# Changing a nanobody against a PspA-associated domain

The target is a PspA-associated domain-containing protein from Actinomycetes, possibly just one domain of it. Its binding site spans helices, strands and loops, mixing acidic side chains with hydrophobic ones.

Target sequence: MIVRILGEGQWRIDDAVRAELNSLDDEVEAAVRADDSERLGVALSRLHDRVRAIGAELPLDELADSDLILPETDASLAEVRALLSESGEGLIPD

Starting nanobody (VHH): QVQLQESGGGLVQAGGSLRLSCAVSGSIFRIVATDWYRQAPGKQRELVASLYGLGRTKYADSVKGRFTITRDNAKNTVYLQMNSLKPEDTAVYYCHAAELIPGRPRSARYYWGQGTQVTVSS

This is the structural model for those sequences.
């Protein structure tokens, strides 16, 4: 699977570890639902660290469509909430 | 289907300015990131500037303080304002966008423009 971290880059990750990444990503969603900025920061750091640890970073001339977009490491609750919207609509406010 | 069309390239003297435009056909609302890349002859493509999320920006160190990326949602256009241009900025500049795919949460499709030439004479 191809994972992009906004503002960081793109990684290729073995699909076999998708369940682990989904578990880390669930904690991001839980922090957003709790409106808890500090919890969100910890969850994002853990998710990003795991992606970097198990993934192979793609060079710029091999960029591919992303299977998963992750928010930037210091993303606010509002930024993450916008990315988590059901259809991705609203990431660029009018 | 998103299409990107660059414009605003050309020949300019060192120390001059240019503004590149990237017109986005279709809805810009699902665009999660727009980037400017450049490629000089015989060199690898490099990221110049990125505009992502709700308005965050990132710049290559070589252009920081001289280039500014902005977006005009009413015109569906992303701009790269290039000031204090140097001969080293000579390259083909490419617009790149990531569109979130409806019905596939947090998945994105990438699009490239065809490029616009910028030439900075000494």
């Amino acid at each position: 699977m191809i994972v992009r971290i906004l503002g960081e880059g793109q990684w290729r990750i073995d699909d076999a570890v998708r369940a682990e990444l989904n578990s880390l990503d669930d904690e991001v969603e839980a922090a957003v639902r709790a409106d808890d900025s500090e919890r969100l920061g910890v969850a994002l750091s853990r998710l990003h660290d795991r992606v970097r640890a198990i993934g192979a970073e793609l060079p710029l001339d091999e960029l591919a469509d992303s299977d998963l977009i992750l928010p930037e490491t210091d993303a606010s609750l509002a930024e993450v909430r916008a990315l988590l919207s059901e259809s991705g609509e609203g990431l660029i406010p009018d | 289907q998103v299409q990107l069309q660059e414009s605003g390239g050309g020949l300019v003297q060192a120390g001059g300015s240019l503004r590149l435009s990237c017109a986005v056909s279709g809805s810009i609302f699902r665009i999660v990131a727009t980037d400017w890349y450049r490629q000089a002859p015989g060199k690898q493509r490099e990221l110049v500037a990125s505009l992502y999320g709700l308005g965050r920006t990132k710049y290559a160190d070589s252009v920081k303080g001289r280039f500014t990326i902005t977006r005009d949602n009413a015109k569906n256009t992303v701009y790269l304002q290039m000031n204090s241009l140097k001969p080293e900025d000579t390259a083909v500049y490419y617009c790149h966008a990531a569109e979130l795919i409806p019905g596939r949460p947090r998945s994105a499709r990438y699009y490239w423009g065809q490029g616009t030439q910028v030439t900075v004479s000494s």

Residues are numbered sequentially along each chain, without an antibody numbering scheme. All structures and outcomes here are computed predictions, so real binding may differ. Each variant is made from the running best, initially the starting nanobody.

## Arg56Tyr

What happens when tyrosine replaces Arg56 in the binder's CDR2 loop?

Predicted affinity is lower. The arginine forms salt bridges with target Glu72, Asp74 and Glu79, whereas tyrosine only rests against Glu79. Losing charge pairing in this acidic patch is the likely cost.

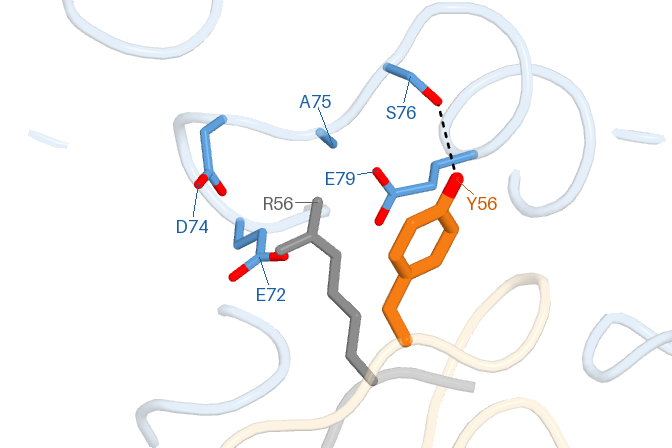
Arg56Tyr beside target Glu72, Asp74 and Glu79, with the old side chain gray, the new one orange and target residues blue. Throughout, dashed lines are the polar contacts of just the one model drawn; some don't hold up in repeat predictions, and the text doesn't count them.

## Ile28Val and Arg56Tyr

What if Arg56Tyr comes with Ile28Val in CDR1?

The pair is predicted to diminish binding greatly. Tyrosine again gives up the salt bridges. Neither residue at binder position 28 touches the target steadily, so the contacts do not readily explain the larger drop.

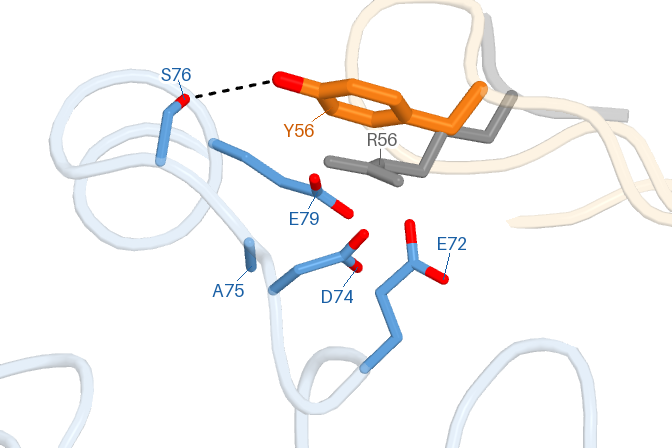
Arg56Tyr near target Glu72, Asp74 and Glu79.

## Arg106Phe

How does phenylalanine fare in place of Arg106 in CDR3?

It is predicted to diminish binding. The ring lies against target Leu70, Pro71, Leu83 and Leu84, and backbone pairing with target Ile69 survives. That packing apparently cannot replace arginine's salt bridge to target Asp25 and its side-chain hydrogen bond to the Ile69 backbone.

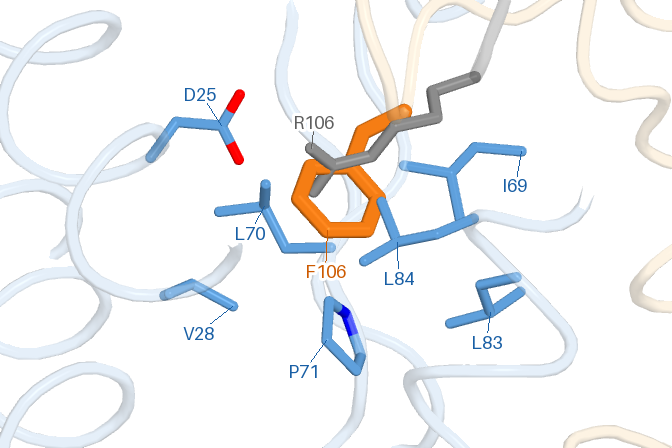
Arg106Phe among target Asp25, Ile69, Leu70 and Leu84.

## Leu54Asn and Arg106Thr

What comes of pairing Leu54Asn in CDR2 with Arg106Thr?

Predicted affinity is far lower. The variant removes a leucine that lies against target Glu79, Ala82 and Pro93, along with the charge facing target Asp25. The binder can no longer be placed reliably, and this pair alone cannot apportion the loss.

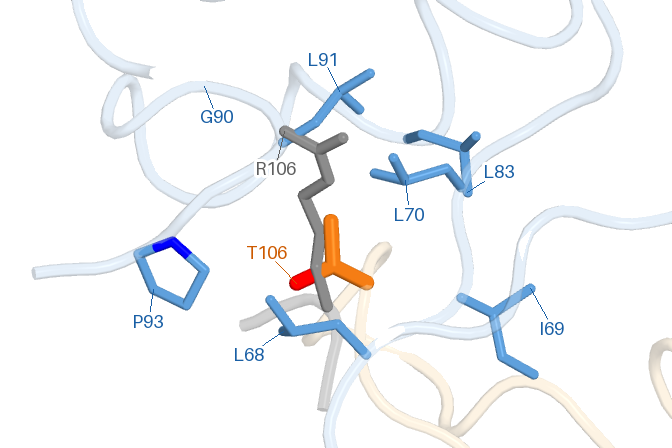
Arg106Thr with target Leu68, Ile69 and Leu83.

## Tyr52Phe and Arg106Lys

How do Tyr52Phe in CDR2 and Arg106Lys act together?

They are predicted to diminish binding sharply, leaving the binder's placement uncertain. Binder Tyr52 normally sits against target Leu6, Gly7 and Glu72. An aromatic ring and a positive charge both remain, so the tyrosine hydroxyl, arginine's branched tip or both may matter.

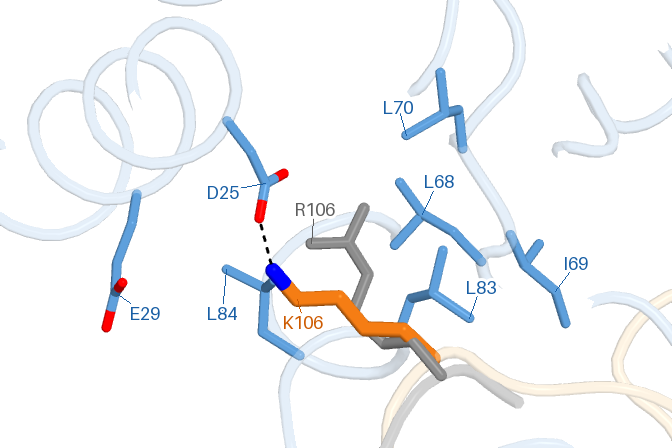
Arg106Lys near target Asp25, Glu29 and Ile69.

## Tyr52Asn and Ser107Asn

What follows from Tyr52Asn with Ser107Asn in CDR3?

Predicted affinity is much lower. Asparagine removes the ring at binder position 52 and replaces a serine that hydrogen-bonds to the backbone of target Asp67. No dependable arrangement of the complex emerges, and either change could be responsible.

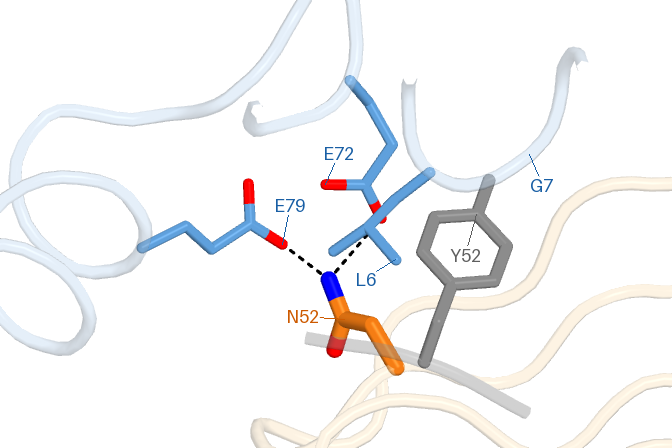
Tyr52Asn beside target Leu6, Gly7 and Glu72.

## Phe29Ser and Tyr110His

What is the effect of Phe29Ser in CDR1 with Tyr110His in CDR3?

Predicted affinity is about the same, so neither is kept. Binder Phe29 only grazes the target. Histidine loses tyrosine's hydrogen bonds to target Arg4 and Gln10 but bonds to target Ala64 and Ser66, suggesting that the tyrosine is replaceable despite its broad contact.

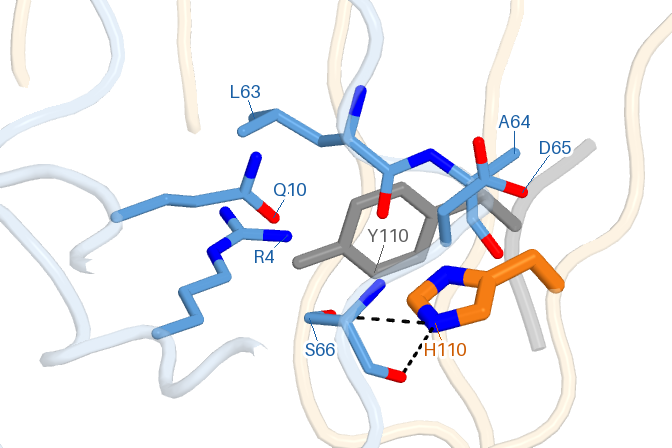
Tyr110His among target Arg4, Gln10, Ala64 and Ser66.

## Arg56Asn and Tyr110Ser

Where do Arg56Asn and Tyr110Ser leave the design?

Predicted binding is essentially unchanged, and the start remains the running best. Asparagine hydrogen-bonds to target Glu72 and Glu79, while serine retains the backbone hydrogen bond to target Asp65. Both may be tolerated, or one may offset the other.

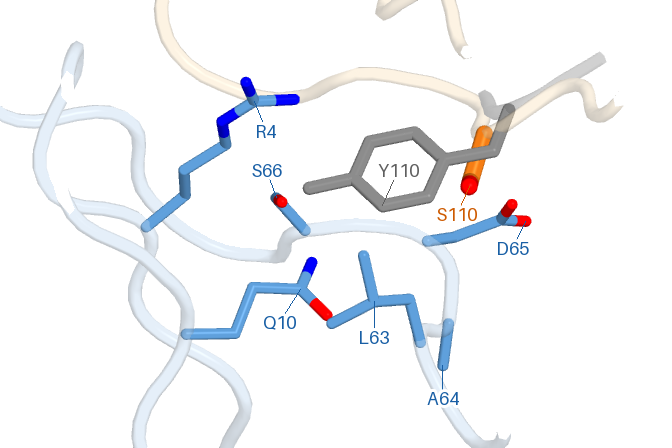
Tyr110Ser near target Arg4, Ala64 and Asp65.

## Ala98Val

What does valine do in place of Ala98 in CDR3?

It is predicted to boost binding, and this variant becomes the running best. Alanine just brushes target Arg4, and valine also lightly reaches target Ile69. It may fill space better, though such faint contacts explain little.

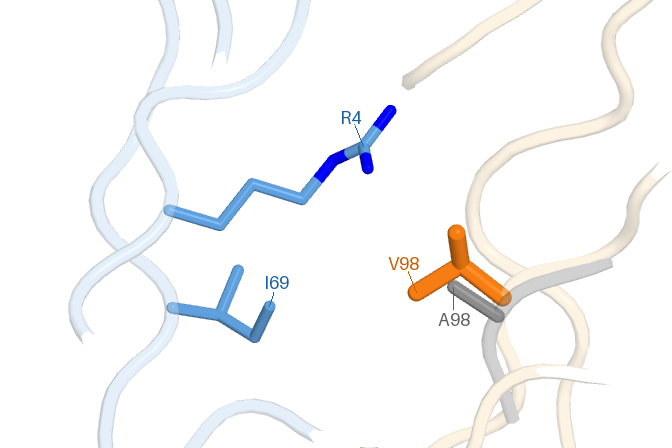
Ala98Val beside target Arg4 and Ile69.

## Leu54Asn

How does Leu54Asn fare as a single change?

Predicted affinity is far lower. Leucine rests on the target helix at Glu79 and Ala82, but with asparagine the binder has no reliable placement. A nonpolar side chain seems important here, and its loss could suffice to explain the earlier result with Arg106Thr.

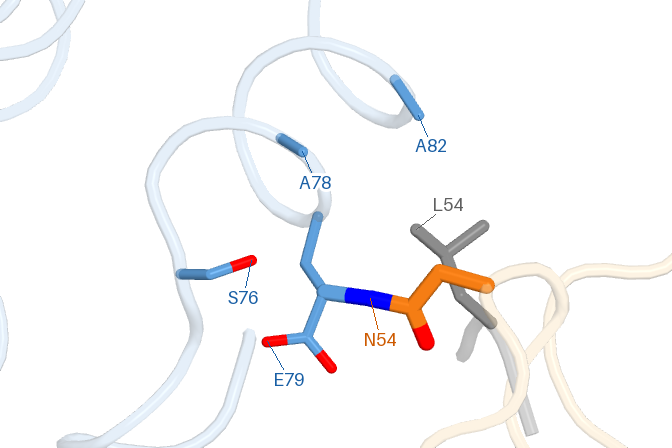
Leu54Asn with target Ala78, Glu79 and Ala82.

## Tyr52Arg

What if binder Tyr52 becomes arginine?

The change is predicted to diminish binding. Arginine gains a salt bridge to target Glu72 but loses contact with target Gly7, and binder Asp35 loses its bridge to target Arg4. The ring's fit may be worth more than the added charge pair.

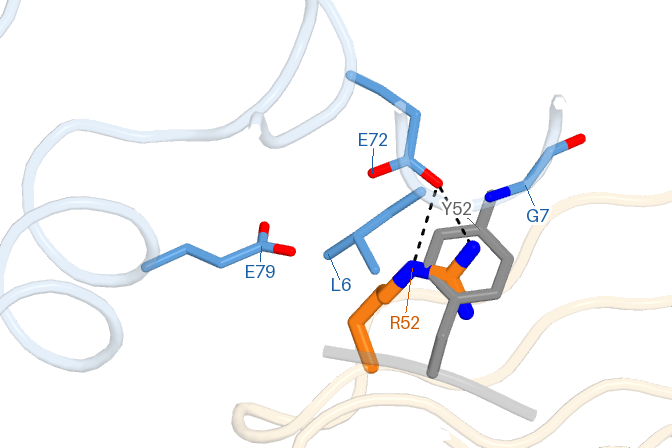
Tyr52Arg near target Leu6, Gly7 and Glu72.

## Arg30His

How does the design respond to Arg30His in CDR1?

Predicted affinity holds about level, and the change is dropped. Arginine skims target Ala82 and histidine skims target Glu86, consistent with a peripheral position.

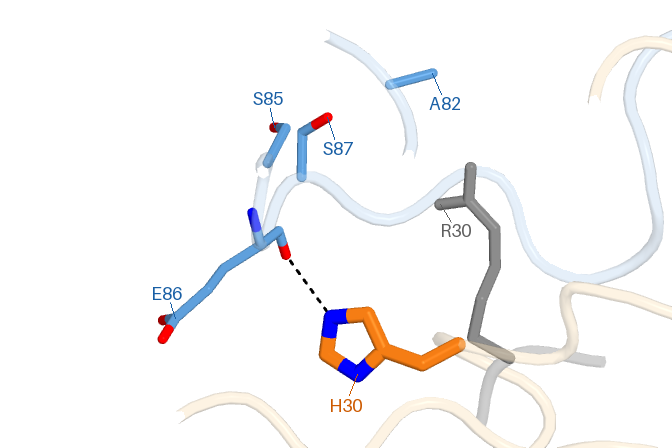
Arg30His beside target Ala82 and Glu86.

## Tyr110Thr

What happens with threonine at binder position 110?

Predicted affinity is higher, so Tyr110Thr joins Ala98Val in the running best. Threonine sheds tyrosine's side-chain hydrogen bonds but keeps contact with target Ala64 and the backbone bond to target Asp65. Binder Val32, His96 and Val98 now meet target Leu6, Leu63 and Arg4, respectively. A compact residue may let them settle closer, although histidine and serine, each tried with another change, brought no net gain.

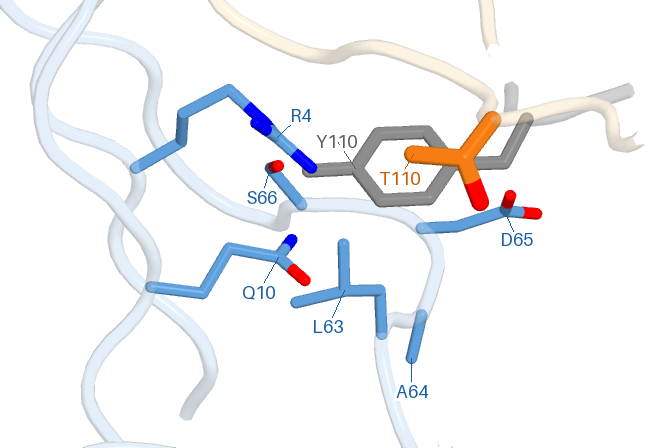
Tyr110Thr among target Arg4, Leu63, Ala64 and Asp65.

## Thr34Ile

What results from Thr34Ile in CDR1?

There is little difference in predicted binding, and the running best stands. Threonine scarcely reaches target Ile92, while isoleucine nestles against target Leu91. The contacts leave unclear why this hydrophobic pairing brings no gain.

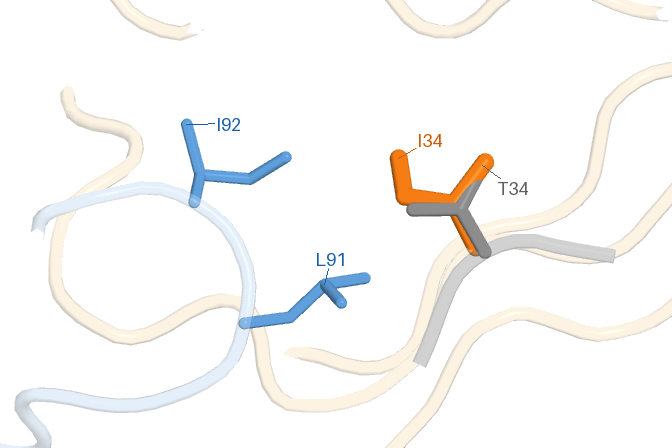
Thr34Ile next to target Leu91 and Ile92.

## Ala33Glu and Gly53Ile

What do Ala33Glu in CDR1 and Gly53Ile in CDR2 do together?

They are predicted to boost binding, and both enter the running best. The old residues hardly touch the target. Now glutamate hydrogen-bonds to the backbone of target Gly7, and isoleucine lies against target Ala82. The binder also shifts, bringing its Val32 onto target Leu83 and its Leu54 onto target Ala78. Fuller coverage of that helix may help, but neither change can be credited alone.

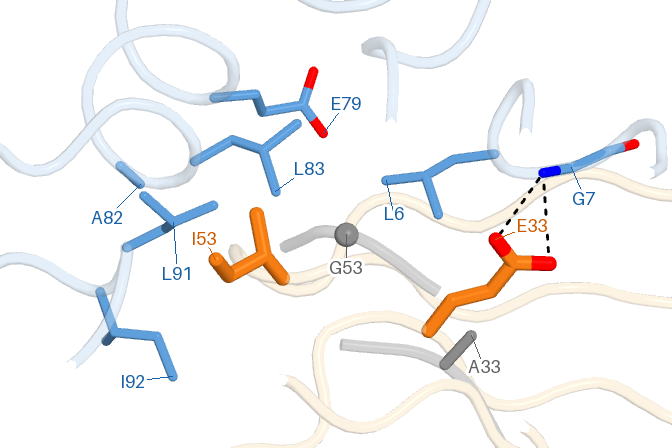
Gly53Ile and Ala33Glu with target Leu6, Gly7, Ala82 and Leu83.

## Arg30Gly and Pro105Ala

How does Arg30Gly combine with Pro105Ala in CDR3?

This variant has lower predicted affinity. Binder position 30 has no lasting target contact before or after, and position 105 makes only glancing ones. The contacts offer no clear cause, though adding glycine and removing proline could loosen the loops.

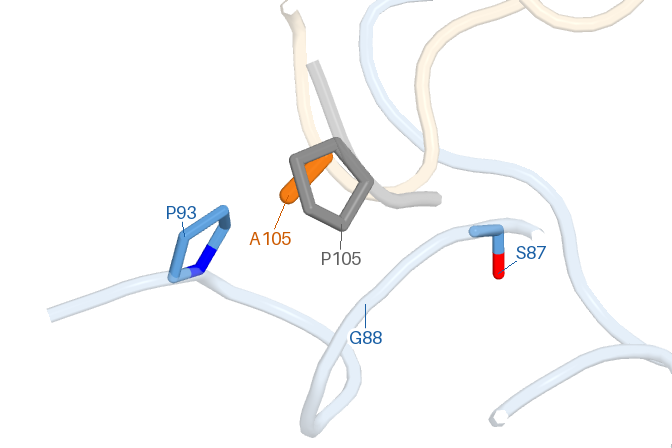
Pro105Ala near target Ser87, Gly88 and Pro93.

## Ile101Pro

What if proline replaces Ile101 in CDR3?

It is predicted to diminish binding severely. Isoleucine's contact with target Asp65 disappears, as do the salt bridges from binder Arg104 and Arg109 to target Asp67 and Asp65, respectively. Proline restricts the backbone and probably reshapes the loop.

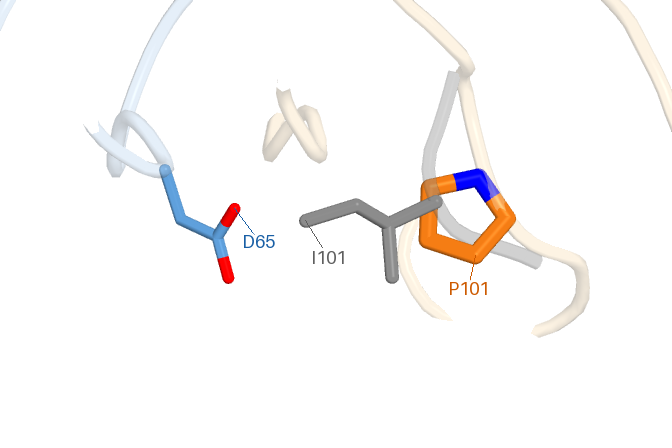
Ile101Pro beside target Asp65.

## The overall best design

The best design carries Ala33Glu, Gly53Ile, Ala98Val and Tyr110Thr. Its predicted affinity is far higher than the start's, and its interface is modelled with confidence.

Final sequence: QVQLQESGGGLVQAGGSLRLSCAVSGSIFRIVETDWYRQAPGKQRELVASLYILGRTKYADSVKGRFTITRDNAKNTVYLQMNSLKPEDTAVYYCHAVELIPGRPRSARTYWGQGTQVTVSS

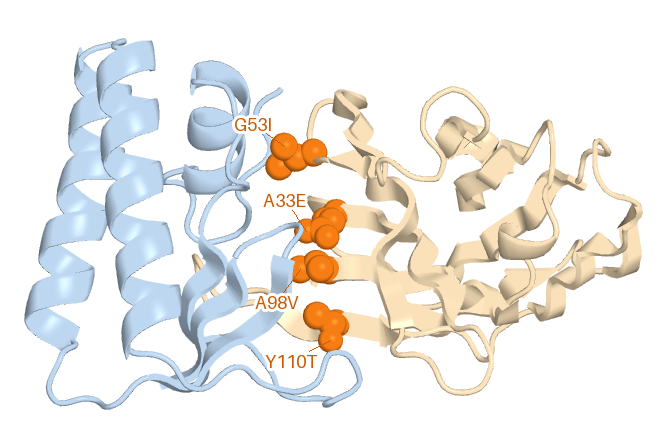
The whole final complex, with the target pale blue, the binder pale orange and side chains that differ from the start as orange spheres.

## What does this target want from a binder?

The predictions favor positive side chains facing the target's acidic patches: binder Arg56 and Lys58 at target Glu72, Asp74 and Glu79, binder Arg106 at target Asp25 and Glu29, and binder Arg104 and Arg109 at target Asp67 and Asp65. CDR3 also pairs its backbone with target Ser66 and Ile69.

They also favor nonpolar cover of the target helix around Ala82, supplied by binder Val32, Ile53 and Leu54. Elsewhere in the binder, they prefer tyrosine at 52, valine at 98, compact threonine at 110 and, in company with Ile53, glutamate at 33.

In the binder, the predictions argue against aromatic replacements for Arg56 or Arg106, asparagine at 54, arginine at 52, proline at 101, and Arg30Gly combined with Pro105Ala. A new salt bridge or hydrophobic contact does not by itself ensure higher predicted affinity.